# Nanobody edits against Holospora BolA

The target is the transcriptional regulator BolA from Holospora.

Target sequence: MNFTTDSSVTNVVWVHQQLIQAFPGALVTVTDTRKDDQHLSVHIITALFKDVSLIQRHRQVYSALQGETGYRVHALSLCTQTPEEAS

Starting nanobody (both chains numbered sequentially): QVQLVESGGGSVQAGGSLRLSCAASGSTSNLDSYGWYRQAPGKQRELVAAIDFFGRTRYADFVKGRFTISRDNAKNTVYLQMNSLKPEDTAVYYCKALVLDLSSDNGAYGYWGQGTQVTVSS

Co-folded model of the target and the binder:
């Protein structure tokens, strides 16, 4: 396994890629709120969050982003919803 | 606030083993995940291993199966078992814990330990 394949990829693109892989069928929007690739906002809508508490939703997101949160990505804010919550 | 205290560092001959521990205390109810990082003189701090809330692990390429991260949630403690140590593993090893904050910004905060020295002689 080679872990150097995404060195040219922004954190915005990388975060989006991890989340669409971890949450098949989800609607994922990643925004670079300060244009520094370090302060990101994530909005994720998926039926996979049905009956999942807010804290557990966030834990699933951070699990998908192993190694980046709180180190390479300085700040990340989350909005986690089901399709019903988003409508 | 969360405090992290590393232990288990020291000096060992090449080929030897060490087990690092990192105990988290304080406001640990929303503790999520841990990581071990290392920094050798003149180098940037780099990820060694990470373990998420669900027990899923990730290792840097240079580890090559020699190290194992594990966690004991009852003790709020993360471990790094380091086997087949090489001189190039010499560094200060730091524990990081990610703690979730659902109250104000739906964010998370990283807390770092003070570091523990690992020295591997040839």
């Amino acid at each position: 396994m080679n872990f150097t394949t995404d060195s040219s990829v922004t954190n915005v693109v990388w975060v989006h890629q991890q989340l669409i892989q971890a949450f098949p069928g989800a609607l994922v929007t990643v925004t670079d709120t300060r244009k520094d690739d370090q302060h990101l906002s994530v909005h994720i809508i998926t039926a996979l969050f049905k009956d999942v508490s807010l804290i557990q939703r966030h834990r699933q997101v951070y699990s998908a982003l192993q190694g980046e949160t709180g180190y390479r990505v300085h700040a990340l804010s989350l909005c986690t919803q089901t399709p019903e919550e988003a409508s | 606030q969360v405090q992290l205290v590393e232990s288990g560092g020291g000096s060992v001959q090449a080929g030897g083993s060490l087990r690092l521990s990192c105990a988290a205390s304080g406001s640990t109810s929303n503790l999520d995940s841990y990581g071990w990082y290392r920094q050798a003189p003149g180098k940037q701090r780099e990820l060694v291993a990470a373990i998420d809330f669900f027990g899923r692990t990730r290792y840097a390429d240079f580890v090559k199966g020699r190290f194992t991260i594990s966690r004991d949630n009852a003790k709020n403690t993360v471990y790094l078992q380091m086997n087949s140590l090489k001189p190039e593993d010499t560094a200060v090893y730091y524990c990081k814990a990610l703690v979730l904050d659902l109250s104000s910004d739906n964010g998370a905060y990283g807390y770092w330990g003070q570091g523990t020295q690992v020295t591997v002689s040839s």

All structures and binding changes described here are computed predictions rather than experimental observations.

## N106P and G110E

Both edits fall in the binder's CDR3, where N106 rests against the target's H58 and G110 makes no steady contact. Predicted binding is improved, and the mutant becomes the template.

P106 lies against the target's A75, while E110 only grazes G70. The binder's R58 gains a salt bridge to E68 and its L47 meets Y71, although hydrogen bonds to the target's T69 and Y71 disappear. Proline may stiffen the loop helpfully, but neither edit is tested alone.

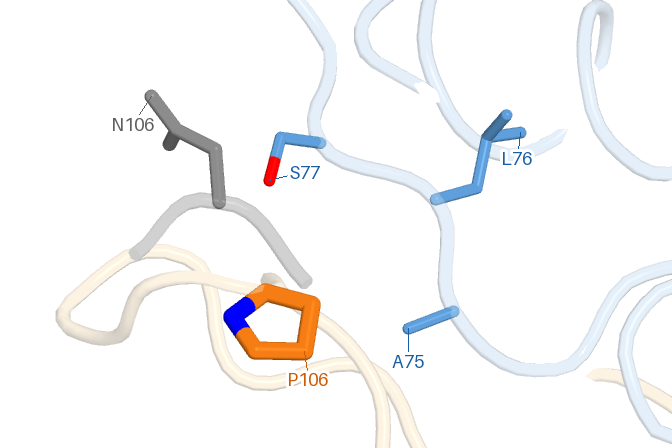
N106P near the target's A75, L76 and S77, with the old side chain gray, the new one orange and target residues blue. Dashes in these pictures mark polar contacts in a single prediction; the text follows the consensus of the predictions, so the two can differ.

## S29D, T57P and D105S

In the template, S29 of CDR1 brushes the target's R59, T57 of CDR2 has no steady partner, and D105 of CDR3 hydrogen-bonds to the target's S77. This mutant is a poorer predicted binder and is set aside.

D29, P57 and S105 only skim the target's R59, M1 and S77, respectively. Losing the S77 hydrogen bond, and another from the binder's L31 backbone to R59, may account for the decline.

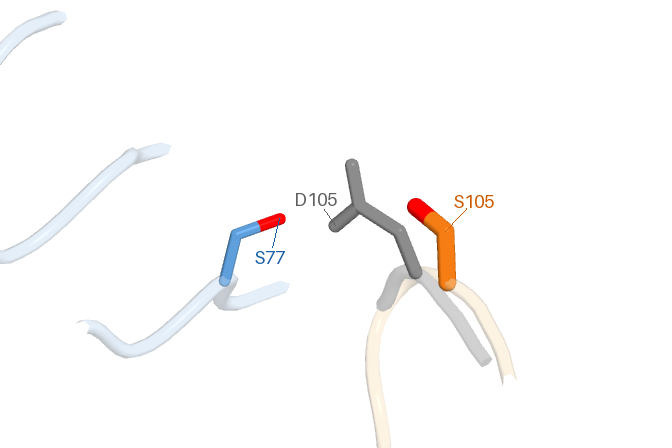
D105S beside the target's S77.

## T57P and R58N

T57 makes no steady contact, but its CDR2 neighbor R58 lies against the target's F3, hydrogen-bonds to the Q66 backbone and forms a salt bridge with E68. The pair is predicted to be very damaging, so the template stands.

No reliable binding arrangement emerges. Asparagine lacks arginine's reach and charge, which may matter in this background, but there are no new contacts to check that against.

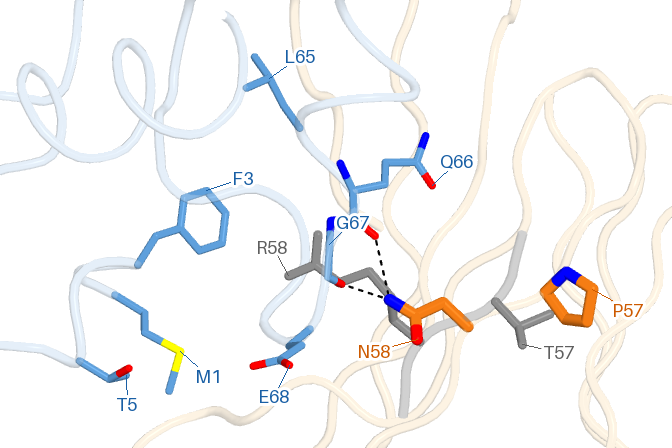
R58N and T57P near the target's M1, F3, Q66 and E68.

## L31E, Y59V and P106T

The binder's L31, in CDR1, bonds through its backbone to the target's R59. Its Y59, in CDR2, brushes the target's N2 and F3, and P106 rests on A75. Predicted binding is sharply reduced, and the edits are dropped.

The mutant cannot be placed with confidence. Altered loop shapes are a possible cause, though no one edit can be blamed.

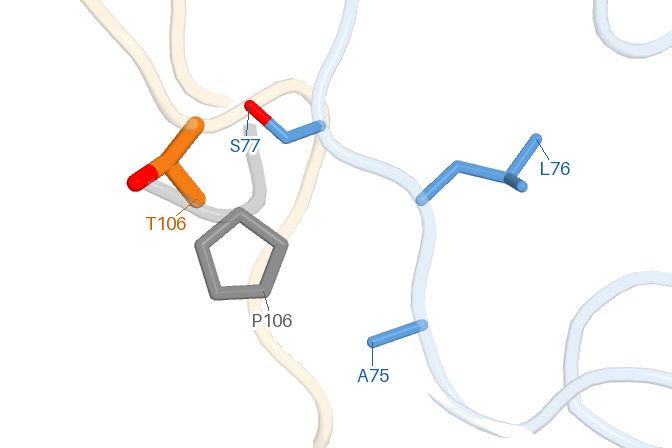
P106T beside the target's A75, L76 and S77.

## L31Y and R56L

L31 supplies its backbone hydrogen bond to the target's R59, while R56 of CDR2 lightly touches the target's S63 and Q66. These edits are predicted to diminish binding greatly and are not kept.

The complex is too uncertain to interpret. Tyrosine retains the backbone atoms needed for the bond, so any harm from that edit is probably indirect.

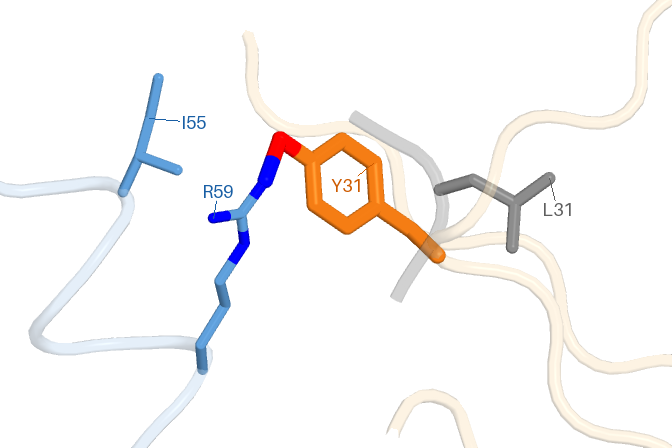
L31Y near the target's I55 and R59.

## L100R and E110Q

In CDR3, L100 nestles against H58, R59 and Y62 of a target helix, and E110 grazes the target's G70. The result is a much poorer predicted binder, leaving the template in place.

No dependable structure is obtained. Leucine suits the ring faces of histidine and tyrosine, whereas arginine would bring a positive charge close to the target's R59, a plausible liability.

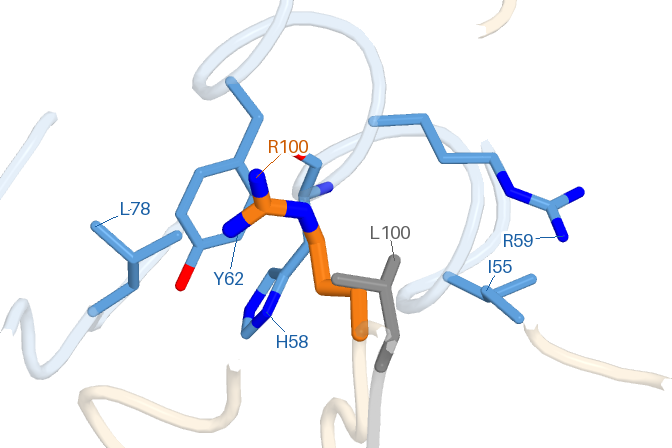
L100R among the target's I55, H58, R59 and Y62.

## N30T, D32E, F54T and R58S

In CDR1, N30 rests on the target's I55 and D32 skims R59 and Y62. In CDR2, F54 covers the target's R59, Q60 and S63, and R58 engages F3, Q66 and E68. Predicted binding is reduced, and the mutant is discarded.

The nanobody binds in a different orientation. E32 gains a salt bridge to the target's R59 and leans on Y62, but T30 and S58 make only glancing contacts and T54 has no steady one. The new charge pair apparently cannot repay the lost packing.

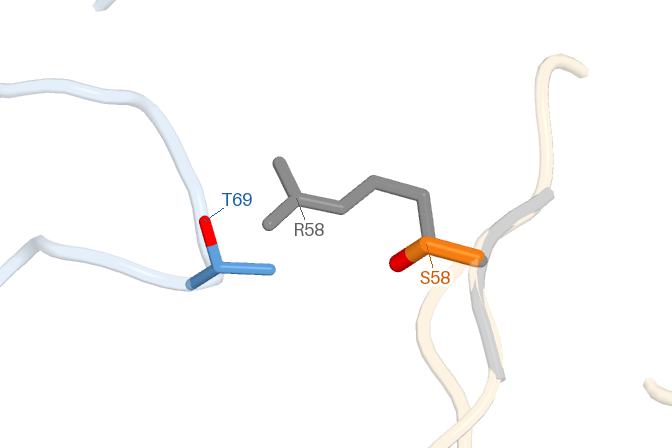
R58S near the target's T69.

## F54L and A108P

F54 lays its ring over the target's R59, Q60 and S63, and A108 of CDR3 sits against the target's Y62. The combination is predicted to be severely damaging and is not retained.

The binder finds no convincing placement. Leucine is hydrophobic but lacks phenylalanine's flat face, and proline may distort CDR3. Either could be responsible.

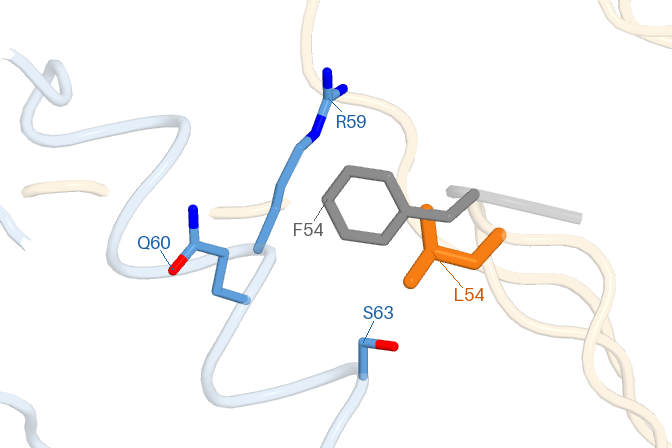
F54L beside the target's R59, Q60 and S63.

## N30D and L100P

The binder's N30 contacts the target's I55, and its L100 fits against H58, R59 and Y62. Predicted binding is greatly reduced, so neither edit is carried forward.

How this mutant would sit is unresolved. Aspartate would put a charge beside the target's hydrophobic I55, while proline would shorten the side chain at binder position 100 and constrain its backbone, both possible costs.

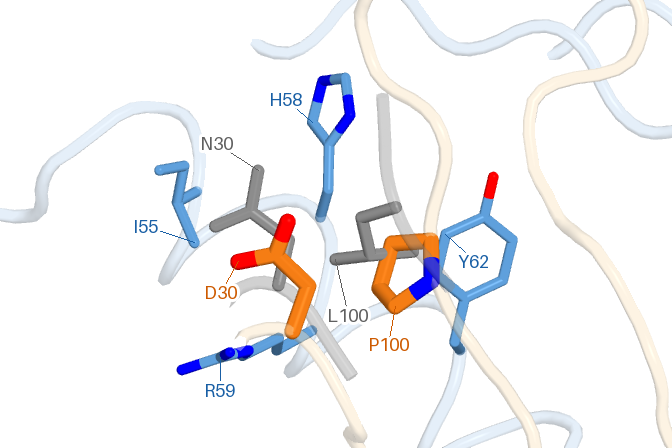
L100P and N30D near the target's I55, H58, R59 and Y62.

## S29D, T57P, R58N and S103G

The binder's S29 brushes the target's R59, its R58 engages F3, Q66 and E68, and T57 and the CDR3 residue S103 have no steady partners. Together the edits are predicted to be advantageous, and this mutant becomes the template.

D29 bonds to the target's R59 through its backbone, P57 grazes M1, and G103 stays free. N58 keeps contact with F3 and Q66 but gives up the salt bridge. The binder's Y37 now hydrogen-bonds to E68 and its S33 to the G67 backbone, perhaps compensating, although the D105 bond to S77 and the P106 contact with A75 are lost. T57P and R58N fared badly as a pair, so their predicted effect depends on the accompanying edits.

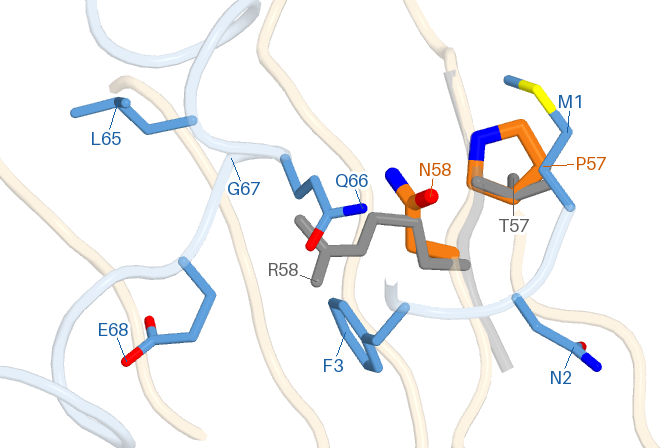
R58N and T57P near the target's M1, F3, Q66 and E68.

## R56F and N58V

The binder's R56 now rests on the target's M1, and its N58 on F3 and Q66. This is a far poorer predicted binder, and the template is kept.

V58 touches the target's M1, F3 and Q66, but F56 finds no steady partner. The hydrogen bonds from the binder's D29 to R59 and S33 to G67 vanish. Added hydrophobic contact seems a poor exchange for these CDR1 anchors.

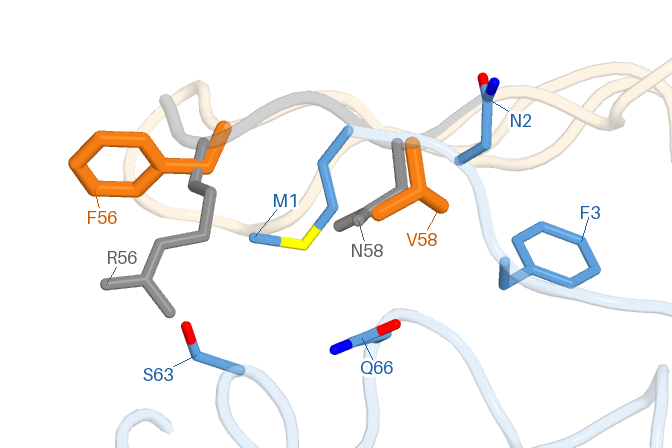
N58V and R56F near the target's M1, F3, S63 and Q66.

## F53S, Y59F and K96R

F53 of CDR2 lies on the target's R59, the binder's Y59 pairs backbone to backbone with M1 and F3, and K96 of CDR3 forms a salt bridge with E68. The edits are predicted to diminish binding sharply and are dropped.

S53 and F59 preserve their predecessors' contacts. R96 keeps the positive charge but loses the salt bridge, merely skimming the target's G67 and T69 through Y71. The binder's D29 and S33 hydrogen bonds also go. Arginine's larger head may fit poorly where lysine sat.

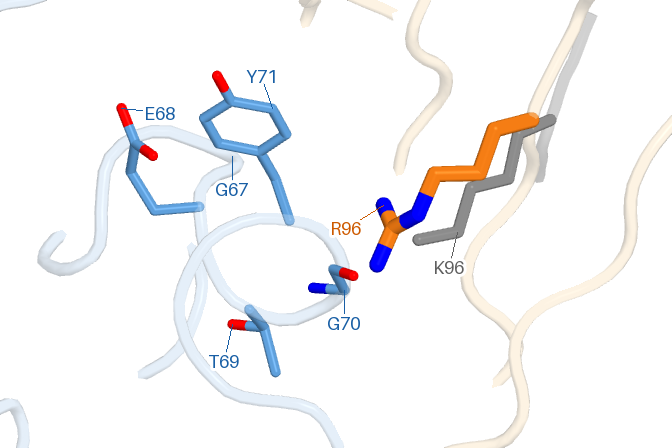
K96R beside the target's loop from G67 to Y71.

## L31F, F53W, P106F and G107S

The binder's L31 and F53 both engage the target's R59. P106 touches the target's H58 and pairs with the L78 backbone, while G107 skims Y62, L76 and S77. Predicted binding is much reduced, and the template stays.

F31 and W53 still hold R59. F106 moves to the target's H39 and A75, and S107 hydrogen-bonds to Y62 and the L76 backbone. However, the binder's N30 leaves I55, its A50 leaves F3, and its Y59 loses the bond to M1. The bulkier residues may win local contacts at the expense of overall fit.

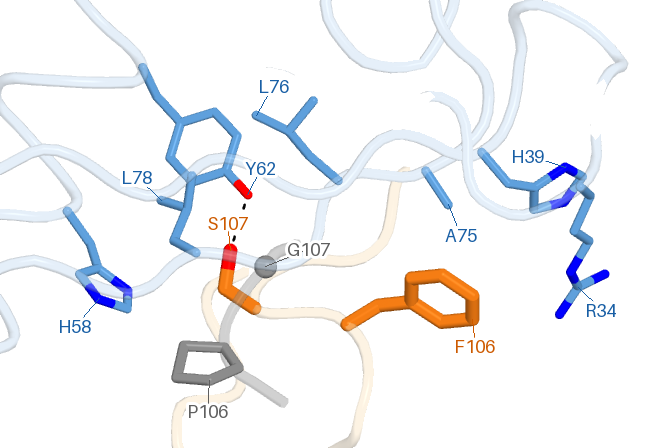
P106F and G107S near the target's H39, Y62, A75, L76 and L78.

## Y34M, L98I and S104G

Neither Y34 of CDR1 nor S104 of CDR3 steadily touches the target, while the binder's L98 rests on Y62. The edits are predicted to be tolerated, with binding essentially unchanged, and the template is not replaced.

M34 stays free, I98 only grazes the target's Y62 and E68, and G104 brushes S77. The binder's G107 gains a backbone bond to L76 as P106 loses its hold on H58 and L78, so gains and losses may cancel.

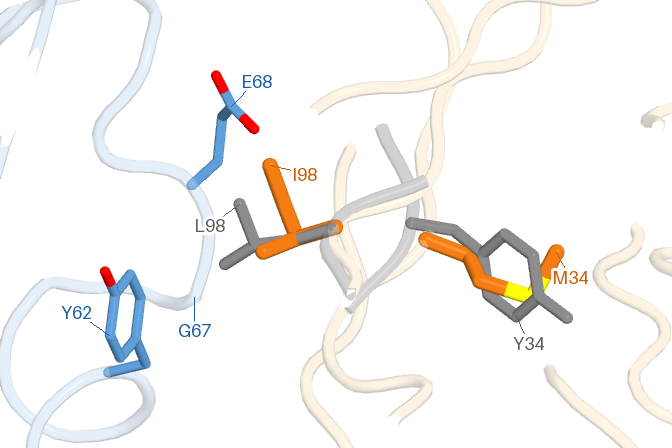
L98I and Y34M near the target's Y62, G67 and E68.

## D29S, Y34M and S104G

The binder's D29 bonds through its backbone to the target's R59, while Y34 and S104 lack steady contacts. This combination is predicted to boost binding and becomes the template.

S29 keeps the backbone bond, which evidently needs no acidic side chain, and M34 and G104 have no steady partners. The contacts do not explain the gain. Compared with the previous mutant, restoring S29, retaining L98 or both could make the difference.

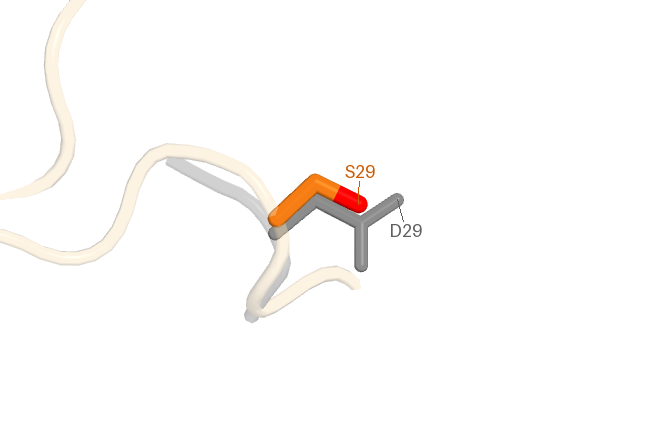
Close-up of D29S, with no target residue near enough to be drawn.

## D32L and E110K

The binder's D32 lightly touches the target's R59, Y62 and G67, and its E110 lies near the like-charged E68. The pair is predicted to be highly damaging and is left behind.

No trustworthy complex results. Lysine might be expected to relieve repulsion from the target's E68, but any such benefit may be outweighed by losing the acid at binder position 32 or by disturbing the loops.

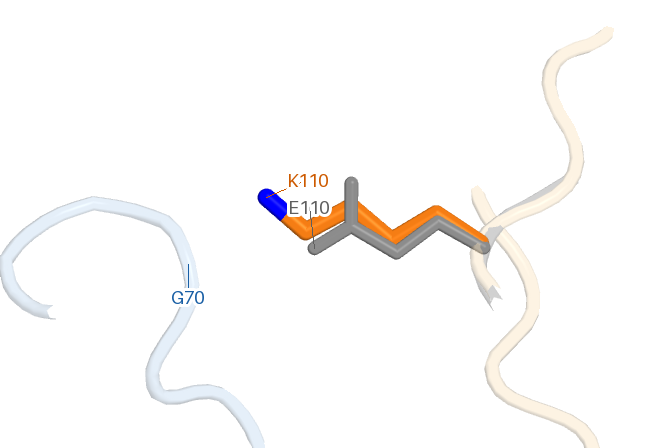
E110K near the target's G70.

## L31M, D32I and D105E

L31 makes its backbone bond to the target's R59, D32 skims R59, Y62 and G67, and D105 brushes S77. Predicted binding is strongly reduced, so the template remains.

The nanobody shifts. M31 keeps the bond and I32 settles on the target's Y62, but E105 has no steady contact. The binder's S33 leaves G67 and its Y37 no longer rests on E68, suggesting that a weaker grip on this target loop is costly.

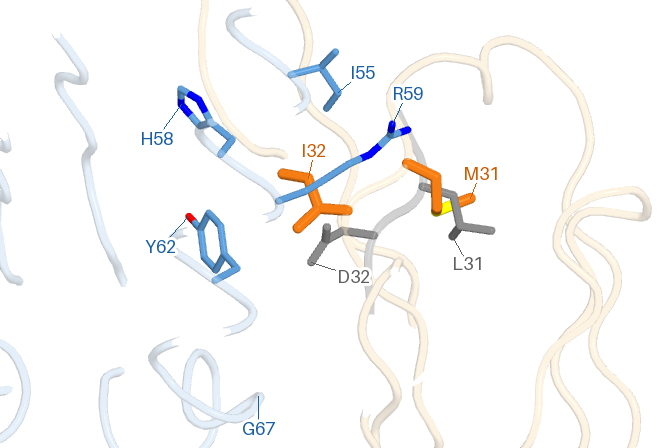
D32I and L31M near the target's R59, Y62 and G67.

## L31Y and F54A

The binder's L31 bonds to the target's R59, and F54 spans R59, Q60 and S63. The mutant is a much poorer predicted binder and is not kept.

In a shifted complex, Y31 only grazes R59 and A54 has no steady contact. The binder's S29 loses its bond to R59, and S33 trades the target's G67 for Y62. Alanine is probably too small to cover the helix, though L31Y has also appeared in another damaging pair.

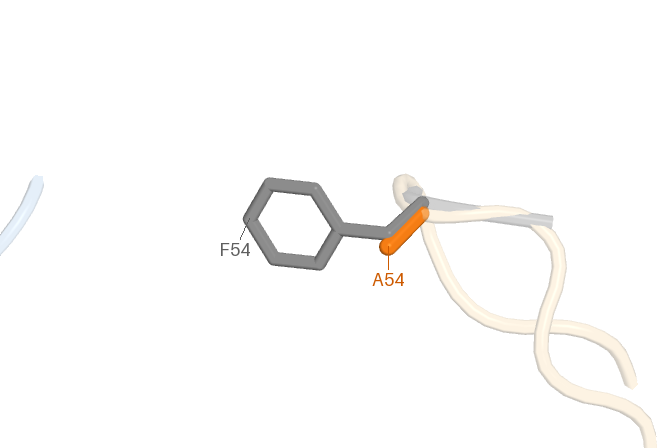
Close-up of F54A, with no target residue within drawing range.

## F53D, F54T and P57I

In CDR2, F53 and F54 both lie against the target's R59, with F54 extending to Q60 and S63, and P57 rests on M1. These edits are predicted to diminish binding greatly and are discarded.

D53 forms a salt bridge with R59, but T54 and I57 lack steady contacts. The binder shifts, and its S29, N30 and L31 lose their hold on the target's R59 and I55. Again, a new charge pair seems unable to replace aromatic packing and backbone bonds.

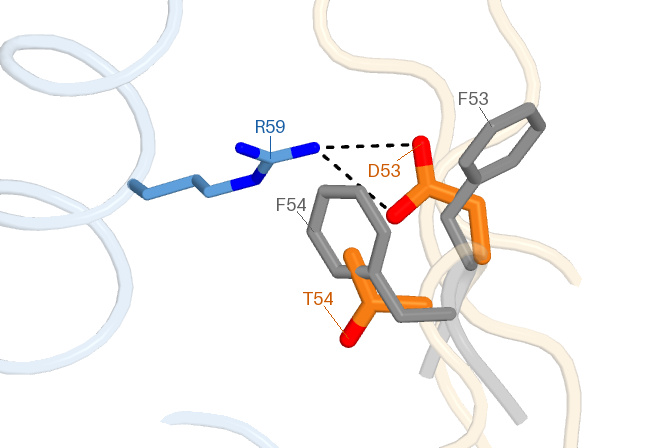
F54T and F53D beside the target's R59.

## The resulting design

The best design carries Y34M, T57P, R58N, S103G, S104G, N106P and G110E. It is a far better predicted binder than the starting nanobody, with a confidently modelled interface.

Final sequence: QVQLVESGGGSVQAGGSLRLSCAASGSTSNLDSMGWYRQAPGKQRELVAAIDFFGRPNYADFVKGRFTISRDNAKNTVYLQMNSLKPEDTAVYYCKALVLDLGGDPGAYEYWGQGTQVTVSS

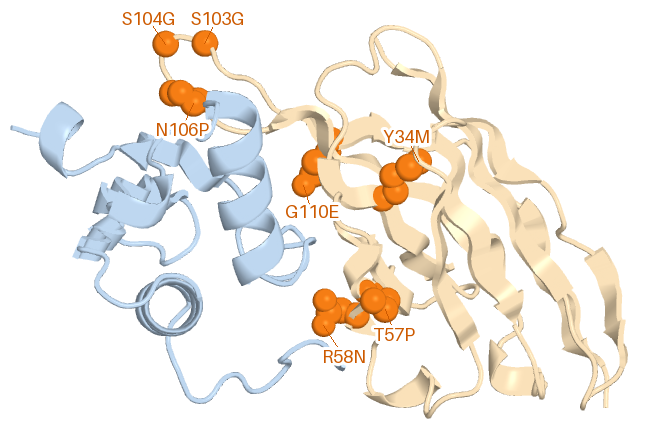
The whole final complex, with the target pale blue, the binder pale orange and side chains that differ from the start as orange spheres.

## What this target wants from a binder

The predictions favor broad coverage of the target's helical surface from L54 to S63. Aromatic rings at binder positions 53 and 54 lie over R59, and leucines at 98, 100 and 102 cover Y62, H58, I55 and L54. The binder's N30 adds contact with I55, D52 hydrogen-bonds to S63, and the backbones of S29 and L31 bond to R59.

At the target's G67 and E68, they favor polar partners: serine at binder position 33, tyrosine at 37 and lysine at 96. The binder's L47, A50, P57 and N58 gather around the target's M1 and F3, while backbone pairing joins the binder's Y59 to M1 and F3 and its P106 to L78.

The predictions disfavor mutants that replace the binder's L31, F54 or L100, make position 32 hydrophobic, or gain a salt bridge to R59 while giving up packing. Because every mutant combines edits, these are patterns rather than verdicts on single residues, and a substitution predicted to be damaging in one combination can be part of an advantageous one.